The target is a VOC domain-containing protein, a member of the vicinal oxygen chelate family. The site considered here combines helices, loops and a little strand, with hydrophobic side chains lying among charged ones. The binder is a nanobody of 125 residues.

Target sequence: MILGVDHVQITIPKGAEEEGKSFYCDILGLKEVEKPDSLKGRGGFWLEAGSLQVHVGTEEGFDRLSTKAHVAYQVEDISFWRDRLSENKIEIFDSVPIPGFERFEFRDPFGNRVEMIQEIK

Starting nanobody: QVQLVESGGGVVQTGDSLMLSCTVSGHTDDLVEMGWFRQTPRKQREFVAAISLRFNFKIYGNSVKGRFTVSRDNAKNMVYLRMNSLKPEDTAVYFCAVAGVLAYDAYDEKKYDYWGQGTQVTVSS

Computed backbone of the complex, before any changes:
Amino acid sequence: MILGVDHVQITIPKGAEEEGKSFYCDILGLKEVEKPDSLKGRGGFWLEAGSLQVHVGTEEGFDRLSTKAHVAYQVEDISFWRDRLSENKIEIFDSVPIPGFERFEFRDPFGNRVEMIQEIK
Amino acid sequence: QVQLVESGGGVVQTGDSLMLSCTVSGHTDDLVEMGWFRQTPRKQREFVAAISLRFNFKIYGNSVKGRFTVSRDNAKNMVYLRMNSLKPEDTAVYFCAVAGVLAYDAYDEKKYDYWGQGTQVTVSS
Repeated sequence: MILGVDHVQITIPKGAEEEGKSFYCDILGLKEVEKPDSLKGRGGFWLEAGSLQVHVGTEEGFDRLSTKAHVAYQVEDISFWRDRLSENKIEIFDSVPIPGFERFEFRDPFGNRVEMIQEIK
Repeated sequence: QVQLVESGGGVVQTGDSLMLSCTVSGHTDDLVEMGWFRQTPRKQREFVAAISLRFNFKIYGNSVKGRFTVSRDNAKNMVYLRMNSLKPEDTAVYFCAVAGVLAYDAYDEKKYDYWGQGTQVTVSS
């Protein structure tokens, strides 16, 4: 029996860890967690997102703008996030509605597609 | 207002390298992203490369990836496009452009607020 999702992985270019933390930790407010010692030499960093982790790996040669793949983050106050992303000069795209939810998408600085979603009620 | 002036275009041979420059002047404090596009007479304007001014992150179109490099010099308010291993299909008018937001689709020319006049690059066989 699958019990749930343990973590998701996204990638950024090699050497972009400081820019990645500036975005995901400082702007999005996710908390960095320590990687196991056995993995510390691989680059990247790990984040806590509620009960899940987001693992940020590094890779070259990937065209992030051409894929539909993305992470959707559940948020407590989607209006706050609209304002915060706009204050940081990040364009928001209002994607096709899902009944009972508000959601939007944006790109991280590396071209990764990102979604924020909130259940209404 | 923001003004953009491209320079460095010219006629080169297949396999050559060329560096284009874009001088950005005026009210630049709100600019977030700079891009390079190119235009041939028979095709729509094609995205070439972009650089995020806040995060210094670079994005390349598939046709130029591995051959072109975008960079900038903040002290001079300049952005560069170094073009290596040039091919006849790189022949185009190259434009620099700037945006006040990190665009959801960096390929979308409509997201860029200010444009230069363009500089011609011609690659002979």

All structures and outcomes here are computed rather than measured, so real binding may differ. Residues are numbered sequentially along each chain, not by an antibody scheme.

At the start, all three of the nanobody's binding loops, or CDRs, touch the target. In CDR1, Asp30 and Val32 meet target Lys89. In CDR2, Phe55 and Phe57 lie against a hydrophobic patch around target Pro109. CDR3 runs along target Lys89 to Phe93 and also reaches target Leu65. Each trial edits the best design so far, called the parent, and is compared with it.

Trial 1 changes binder Phe55 to Arg and Phe57 to Lys, and the variant ranks far worse. In the parent, Phe55 rests on target Phe23, Ile27 and Pro109, while Phe57 covers target Pro13, Pro109 and Phe110. The variant cannot be placed reliably on the target. Flexible, charged side chains are probably poor substitutes for rings on such a nonpolar surface.

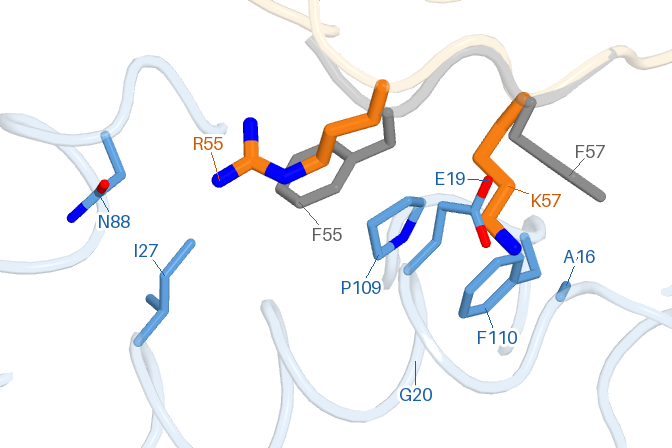
Phe55 to Arg and Phe57 to Lys, overlaid on the parent's pose, with old side chains in gray, new ones in orange and target residues, including Ile27, Pro109 and Phe110, in blue. Throughout, dashed lines are the polar contacts of just the one model drawn; a bond that most other predictions lack is treated as absent in the text.

In trial 2, binder Arg54 to Tyr and Leu102 to Phe are expected to hurt. Arg54 hydrogen-bonds to target Asn88 in the parent, and Leu102 pairs its backbone with those of target Lys89 and Glu91 while touching Ile90. No dependable arrangement emerges for the variant. Bulky rings may fit this edge badly, but there are no new contacts to test that idea against.

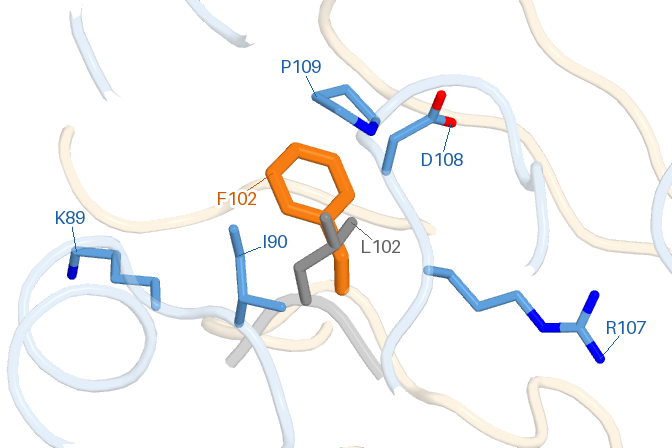
Binder Leu102 to Phe, beside target Lys89, Ile90 and Pro109.

Trial 3 combines binder Phe57 to Tyr with Ala103 to Pro, and ranks better. Tyr57 keeps the ring's packing and adds hydrogen bonds to target Arg64 and the backbone of Phe110, while binder Phe55 gains contact with target Glu19. Pro103 only grazes the target, as alanine does, though proline may stiffen CDR3. Either edit could be responsible, and both are carried forward.

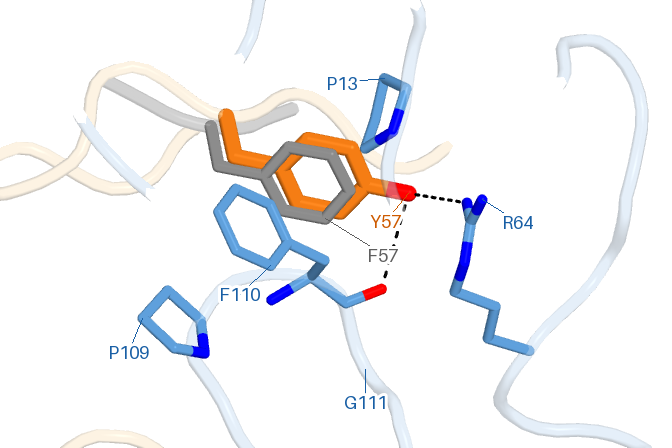
Binder Phe57 to Tyr, among target Pro13, Arg64, Pro109 and Phe110.

Trial 4 changes binder Gly100 to Leu, Val101 to Ile, Tyr104 to Ala and Tyr107 to Arg, and ranks about the same. Ala104 gives up the ring's contacts with target Glu105, Phe106 and Arg107 but keeps its backbone hydrogen bonds. The new arginine still touches target Leu65 but lacks tyrosine's bond to Asp63. Ile101 lies on target Ile90 and Glu91 instead of Lys89, and Leu100 hardly reaches the surface. Gains may be offsetting losses, and the parent stays.

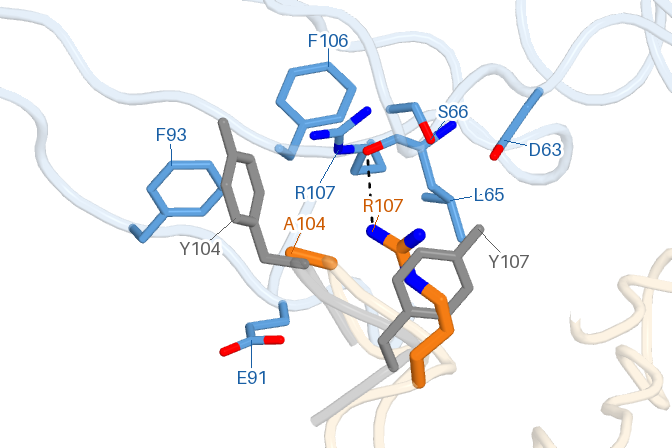
Binder Tyr104 to Ala and Tyr107 to Arg, with target Asp63, Leu65, Glu91 and Phe93.

With binder Tyr104 to Ala and Ala106 to Arg, the trial 5 design is expected to be a weaker binder. Position 104 loses most of its packing, along with its hydrogen bonds to target Glu105 and Arg107. Arg106 reaches the backbone of target Pro109, which the short alanine does not. In this setting, the new bond apparently fails to cover the losses.

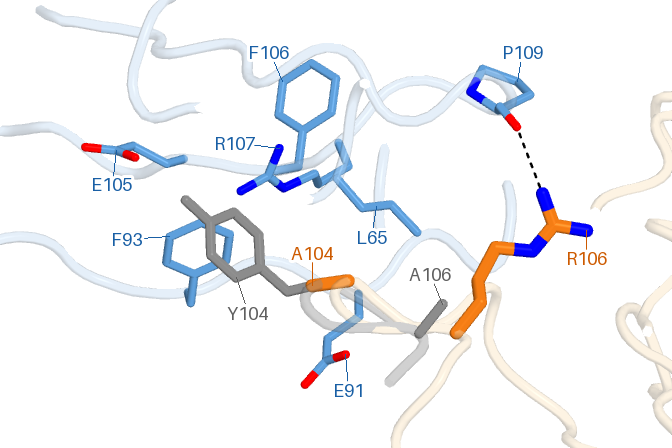
Binder Tyr104 to Ala and Ala106 to Arg, with target Leu65, Phe93, Glu105 and Pro109.

Trial 6, binder Leu53 to Val and Asp105 to Asn, is predicted to be harmless but no improvement. Neither residue at 53 holds a steady contact, and both at 105 merely brush target Glu91. Binder Tyr57 loses its hydrogen bond to target Arg64 at no evident cost, which suggests that this bond matters little. The parent is kept.

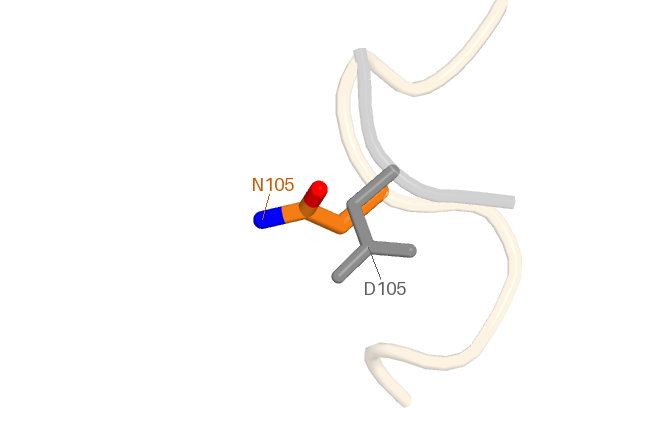
Binder Asp105 to Asn, with no target residue close enough to draw.

Trial 7 changes binder Asn56 to Leu and Tyr104 to Leu, and is expected to hurt greatly. In the parent, Asn56 only skims target Glu19, whereas Tyr104 spreads across target Phe93 and its neighbours. The variant has no trustworthy bound structure. Losing the ring is a tempting explanation, but replacing asparagine could also disturb the shape of CDR2.

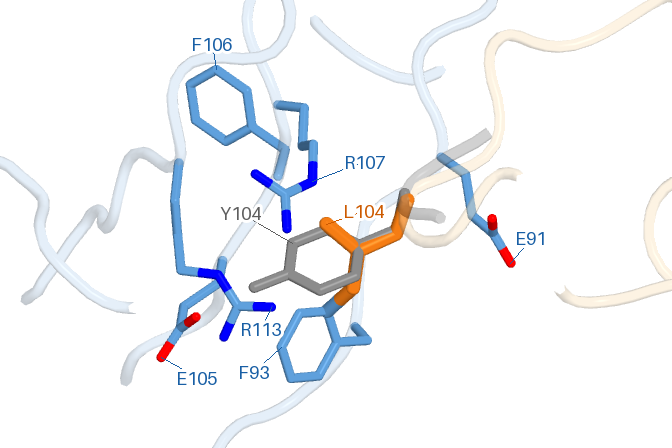
Binder Tyr104 to Leu, near target Glu91, Phe93, Glu105 and Arg107.

In trial 8, binder Phe55 to Gln, Gly100 to Gln, Tyr104 to Phe and Lys111 to His together rank far worse. The edits remove a ring from beside target Phe23, the hydroxyl from the residue that bonds to target Glu105, and the lysine that forms a salt bridge with target Glu91. The variant's placement is too uncertain to show which loss matters, although, as in trial 1, a polar residue at 55 accompanies a large drop.

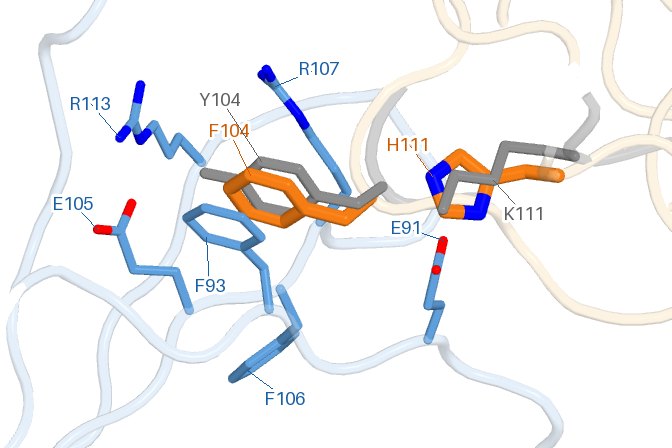
Binder Tyr104 to Phe and Lys111 to His, with target Glu91, Phe93 and Glu105.

Trial 9 pairs binder Phe55 to Tyr with Lys111 to His, and is predicted to be harmful. Tyr55 still touches target Glu19 and Pro109 but loses Phe23, perhaps because its hydroxyl is awkward in a nonpolar spot. Histidine is mostly neutral, and at 111 it makes a hydrogen bond to target Glu91 in place of the salt bridge. Both changes could contribute.

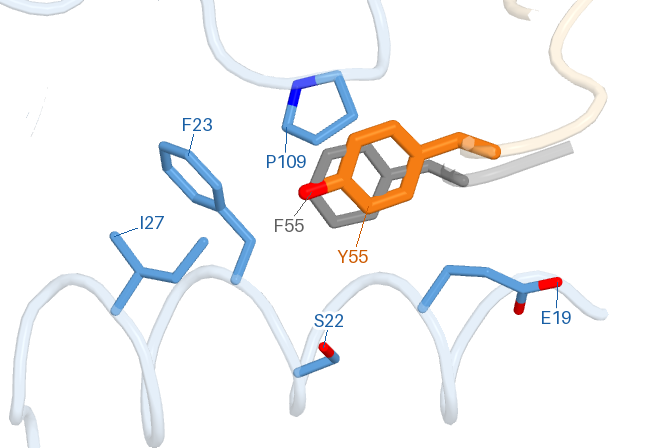
Binder Phe55 to Tyr, near target Glu19, Phe23, Ile27 and Pro109.

Trial 10 changes binder Ser52 to Asp, Val101 to Ile, Asp105 to Asn and Ala106 to Arg, and is expected to help. With its extra carbon, Ile101 extends from target Lys89 onto Ile90 and Glu91. The other new side chains make only glancing contact, and some interactions disappear, including binder Leu102's packing against target Ile90. The broader packing at 101 is a plausible cause, but it is not isolated, and the same edit came with no net gain in trial 4. All four edits pass into the parent.

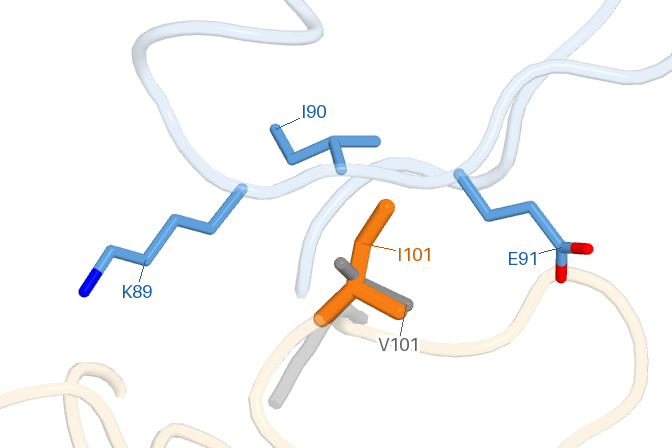
Binder Val101 to Ile, alongside target Lys89, Ile90 and Glu91.

The trial 11 design, with binder Arg54 to Asn and Leu102 to Tyr, is expected to be a much weaker binder. The shorter Asn54 loses the hydrogen bond to the backbone of target Asn88. Tyr102 preserves the backbone pairing and even adds contact with target Ile90. The visible loss is therefore at 54, but since trial 2 also alters both positions, a ring at 102 remains a possible cause.

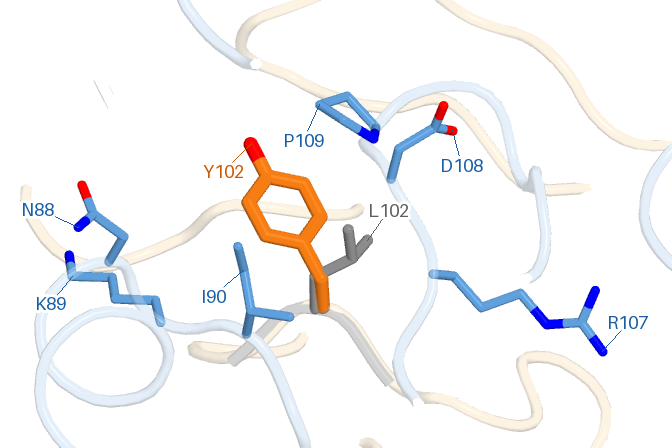
Binder Leu102 to Tyr, beside target Asn88, Lys89, Ile90 and Pro109.

Trial 12, binder Tyr57 to Thr and Tyr104 to Val, ranks worse. Thr57 bonds to the backbone of target Pro109 and still touches Phe110, but no longer reaches Pro13. Val104 keeps target Glu91 and Phe93 while losing Glu105, Phe106 and Arg107. These small, branched side chains cover less surface, which may cost something at either position.

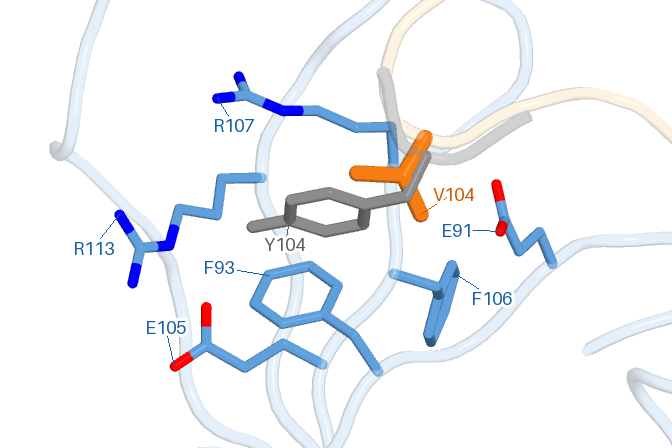
Binder Tyr104 to Val, near target Glu91, Phe93, Glu105 and Phe106.

In trial 13, binder Glu33 to Gln and Gly100 to Leu are predicted to be helpful. Their own contacts do not explain why: position 33 has no steady partner, and 100 only brushes target Lys89 before and after. Elsewhere, binder Arg106 gains contact with target Leu65 and a bond to the backbone of Asp108, binder Leu102 regains target Ile90, and binder Ile101 leaves target Lys89. The edits may act indirectly by adjusting how CDR3 sits. Both are kept.

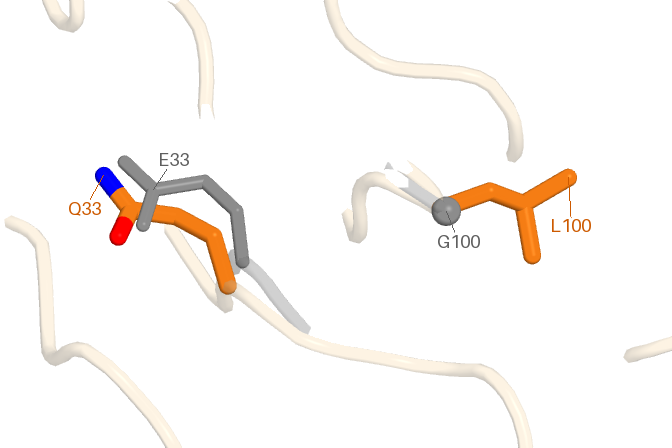
Binder Gly100 to Leu and Glu33 to Gln, with no target residue close enough to draw.

Trial 14 changes binder Tyr57 to His and Tyr104 to Ala, and ranks better. His57 lacks tyrosine's bond to the backbone of target Phe110, but its ring spans target Pro13, Pro109 and Phe110. Ala104 retains only its backbone bond to target Glu91 and packing against Phe93, while binder Arg106 gains a bond to the backbone of target Arg107. Both edits enter the parent. Since Ala104 with Arg106 ranked worse in trial 5, the value of that pair seems to depend on the residues around it.

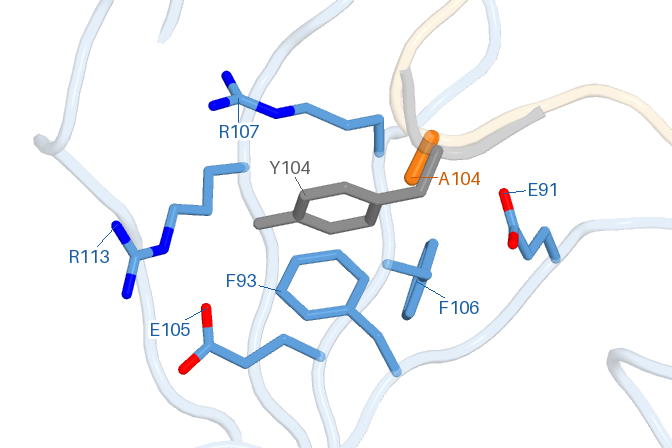
Binder Tyr104 to Ala, near target Glu91, Phe93, Glu105 and Arg107.

Trial 15 brings binder Asn105 to Gly and Tyr107 to Asn, and is predicted to be very harmful. Tyr107 hydrogen-bonds to target Asp63 and leans on Leu65, whereas Asn107 holds neither. Binder Arg106 also loses its bond to the backbone of target Arg107. Position 105 stays marginal, so the missing tyrosine is the likelier cause, although glycine could loosen the loop.

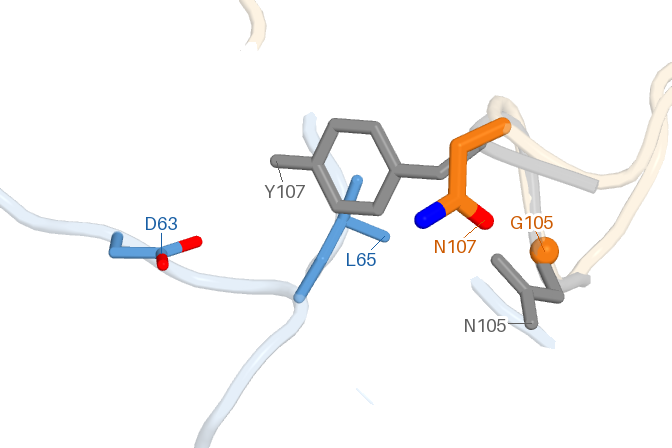
Binder Tyr107 to Asn and Asn105 to Gly, with target Asp63 and Leu65.

In trial 16, binder Ile101 to Leu and Tyr107 to Glu are expected to hurt. Leu101 keeps target Ile90 and Glu91 and adds Lys89, but Glu107 makes no lasting contact. A carboxylate is probably unwelcome near target Asp63, and it offers little to the nonpolar Leu65.

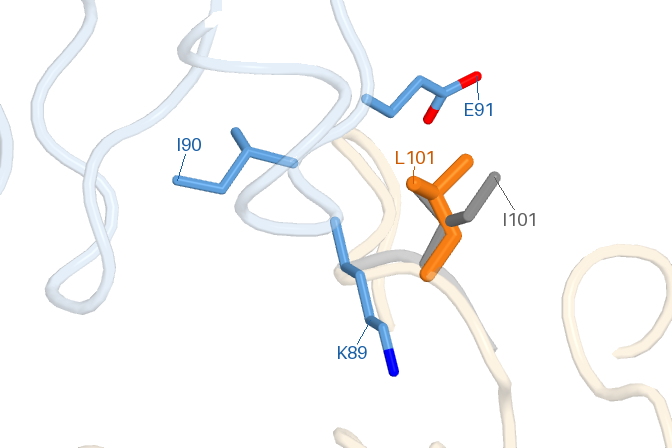
Binder Ile101 to Leu, alongside target Lys89, Ile90 and Glu91.

Trial 17 combines binder Ile101 to Leu with Arg106 to His, and ranks far worse. His106 still touches target Leu65 but loses arginine's hydrogen bonds to the backbone of target Arg107, Asp108 and Pro109. Histidine probably lacks the reach and the array of donors to serve that stretch. Here Leu101 also trades target Ile90 and Glu91 for Lys89, so it may share the blame.

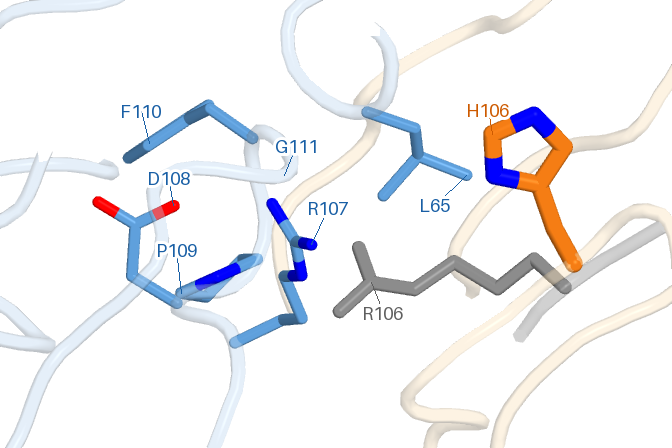
Binder Arg106 to His, near target Leu65, Arg107, Asp108 and Pro109.

The best design overall is the one from trial 14, which ranks far better than the start and has a confidently predicted interface. It carries Glu33 to Gln, Ser52 to Asp, Phe57 to His, Gly100 to Leu, Val101 to Ile, Ala103 to Pro, Tyr104 to Ala, Asp105 to Asn and Ala106 to Arg.

Final nanobody: QVQLVESGGGVVQTGDSLMLSCTVSGHTDDLVQMGWFRQTPRKQREFVAAIDLRFNHKIYGNSVKGRFTVSRDNAKNMVYLRMNSLKPEDTAVYFCAVALILPANRYDEKKYDYWGQGTQVTVSS

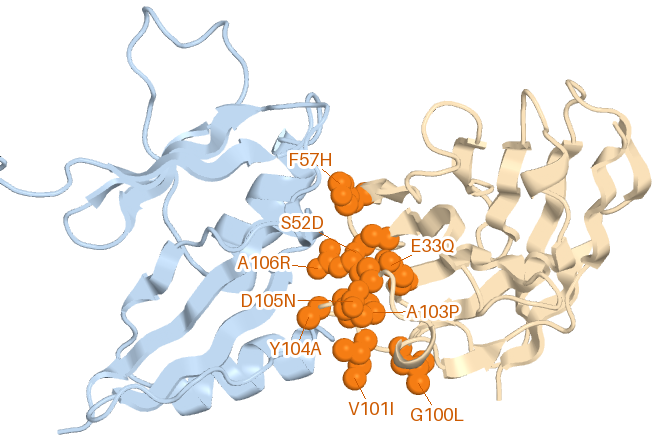
The whole final complex, with the target in pale blue, the binder in pale orange and side chains that differ from the start as orange spheres.

Because every trial combines edits, the preferences of single positions are inferences. In CDR2, the predictions favor rings on the hydrophobic patch: phenylalanine at binder 55 against target Phe23 and Pro109, and histidine or tyrosine at binder 57 against target Pro13 and Phe110. They also favor keeping binder Arg54, which reaches the backbone of target Asn88.

Along target Lys89 to Phe93, the favored designs use backbone hydrogen bonds from binder 102 and 104, with aliphatic isoleucine and leucine at 101 and 102. They retain the salt bridges from binder Asp30 to target Lys89 and from binder Lys111 to target Glu91. Further along CDR3, the predictions favor a long hydrogen-bond donor, arginine, at 106 for the target's backbone, and tyrosine at 107 for target Asp63 and Leu65. Binder position 104 can be as small as alanine in a suitable loop, despite tyrosine's broad contacts there.

The changes to avoid in the binder, going by the lower-ranked variants, are polar or charged replacements at 55, loss of the ring at 57 or 107, histidine at 106 or 111, and a ring at 102 combined with the loss of Arg54.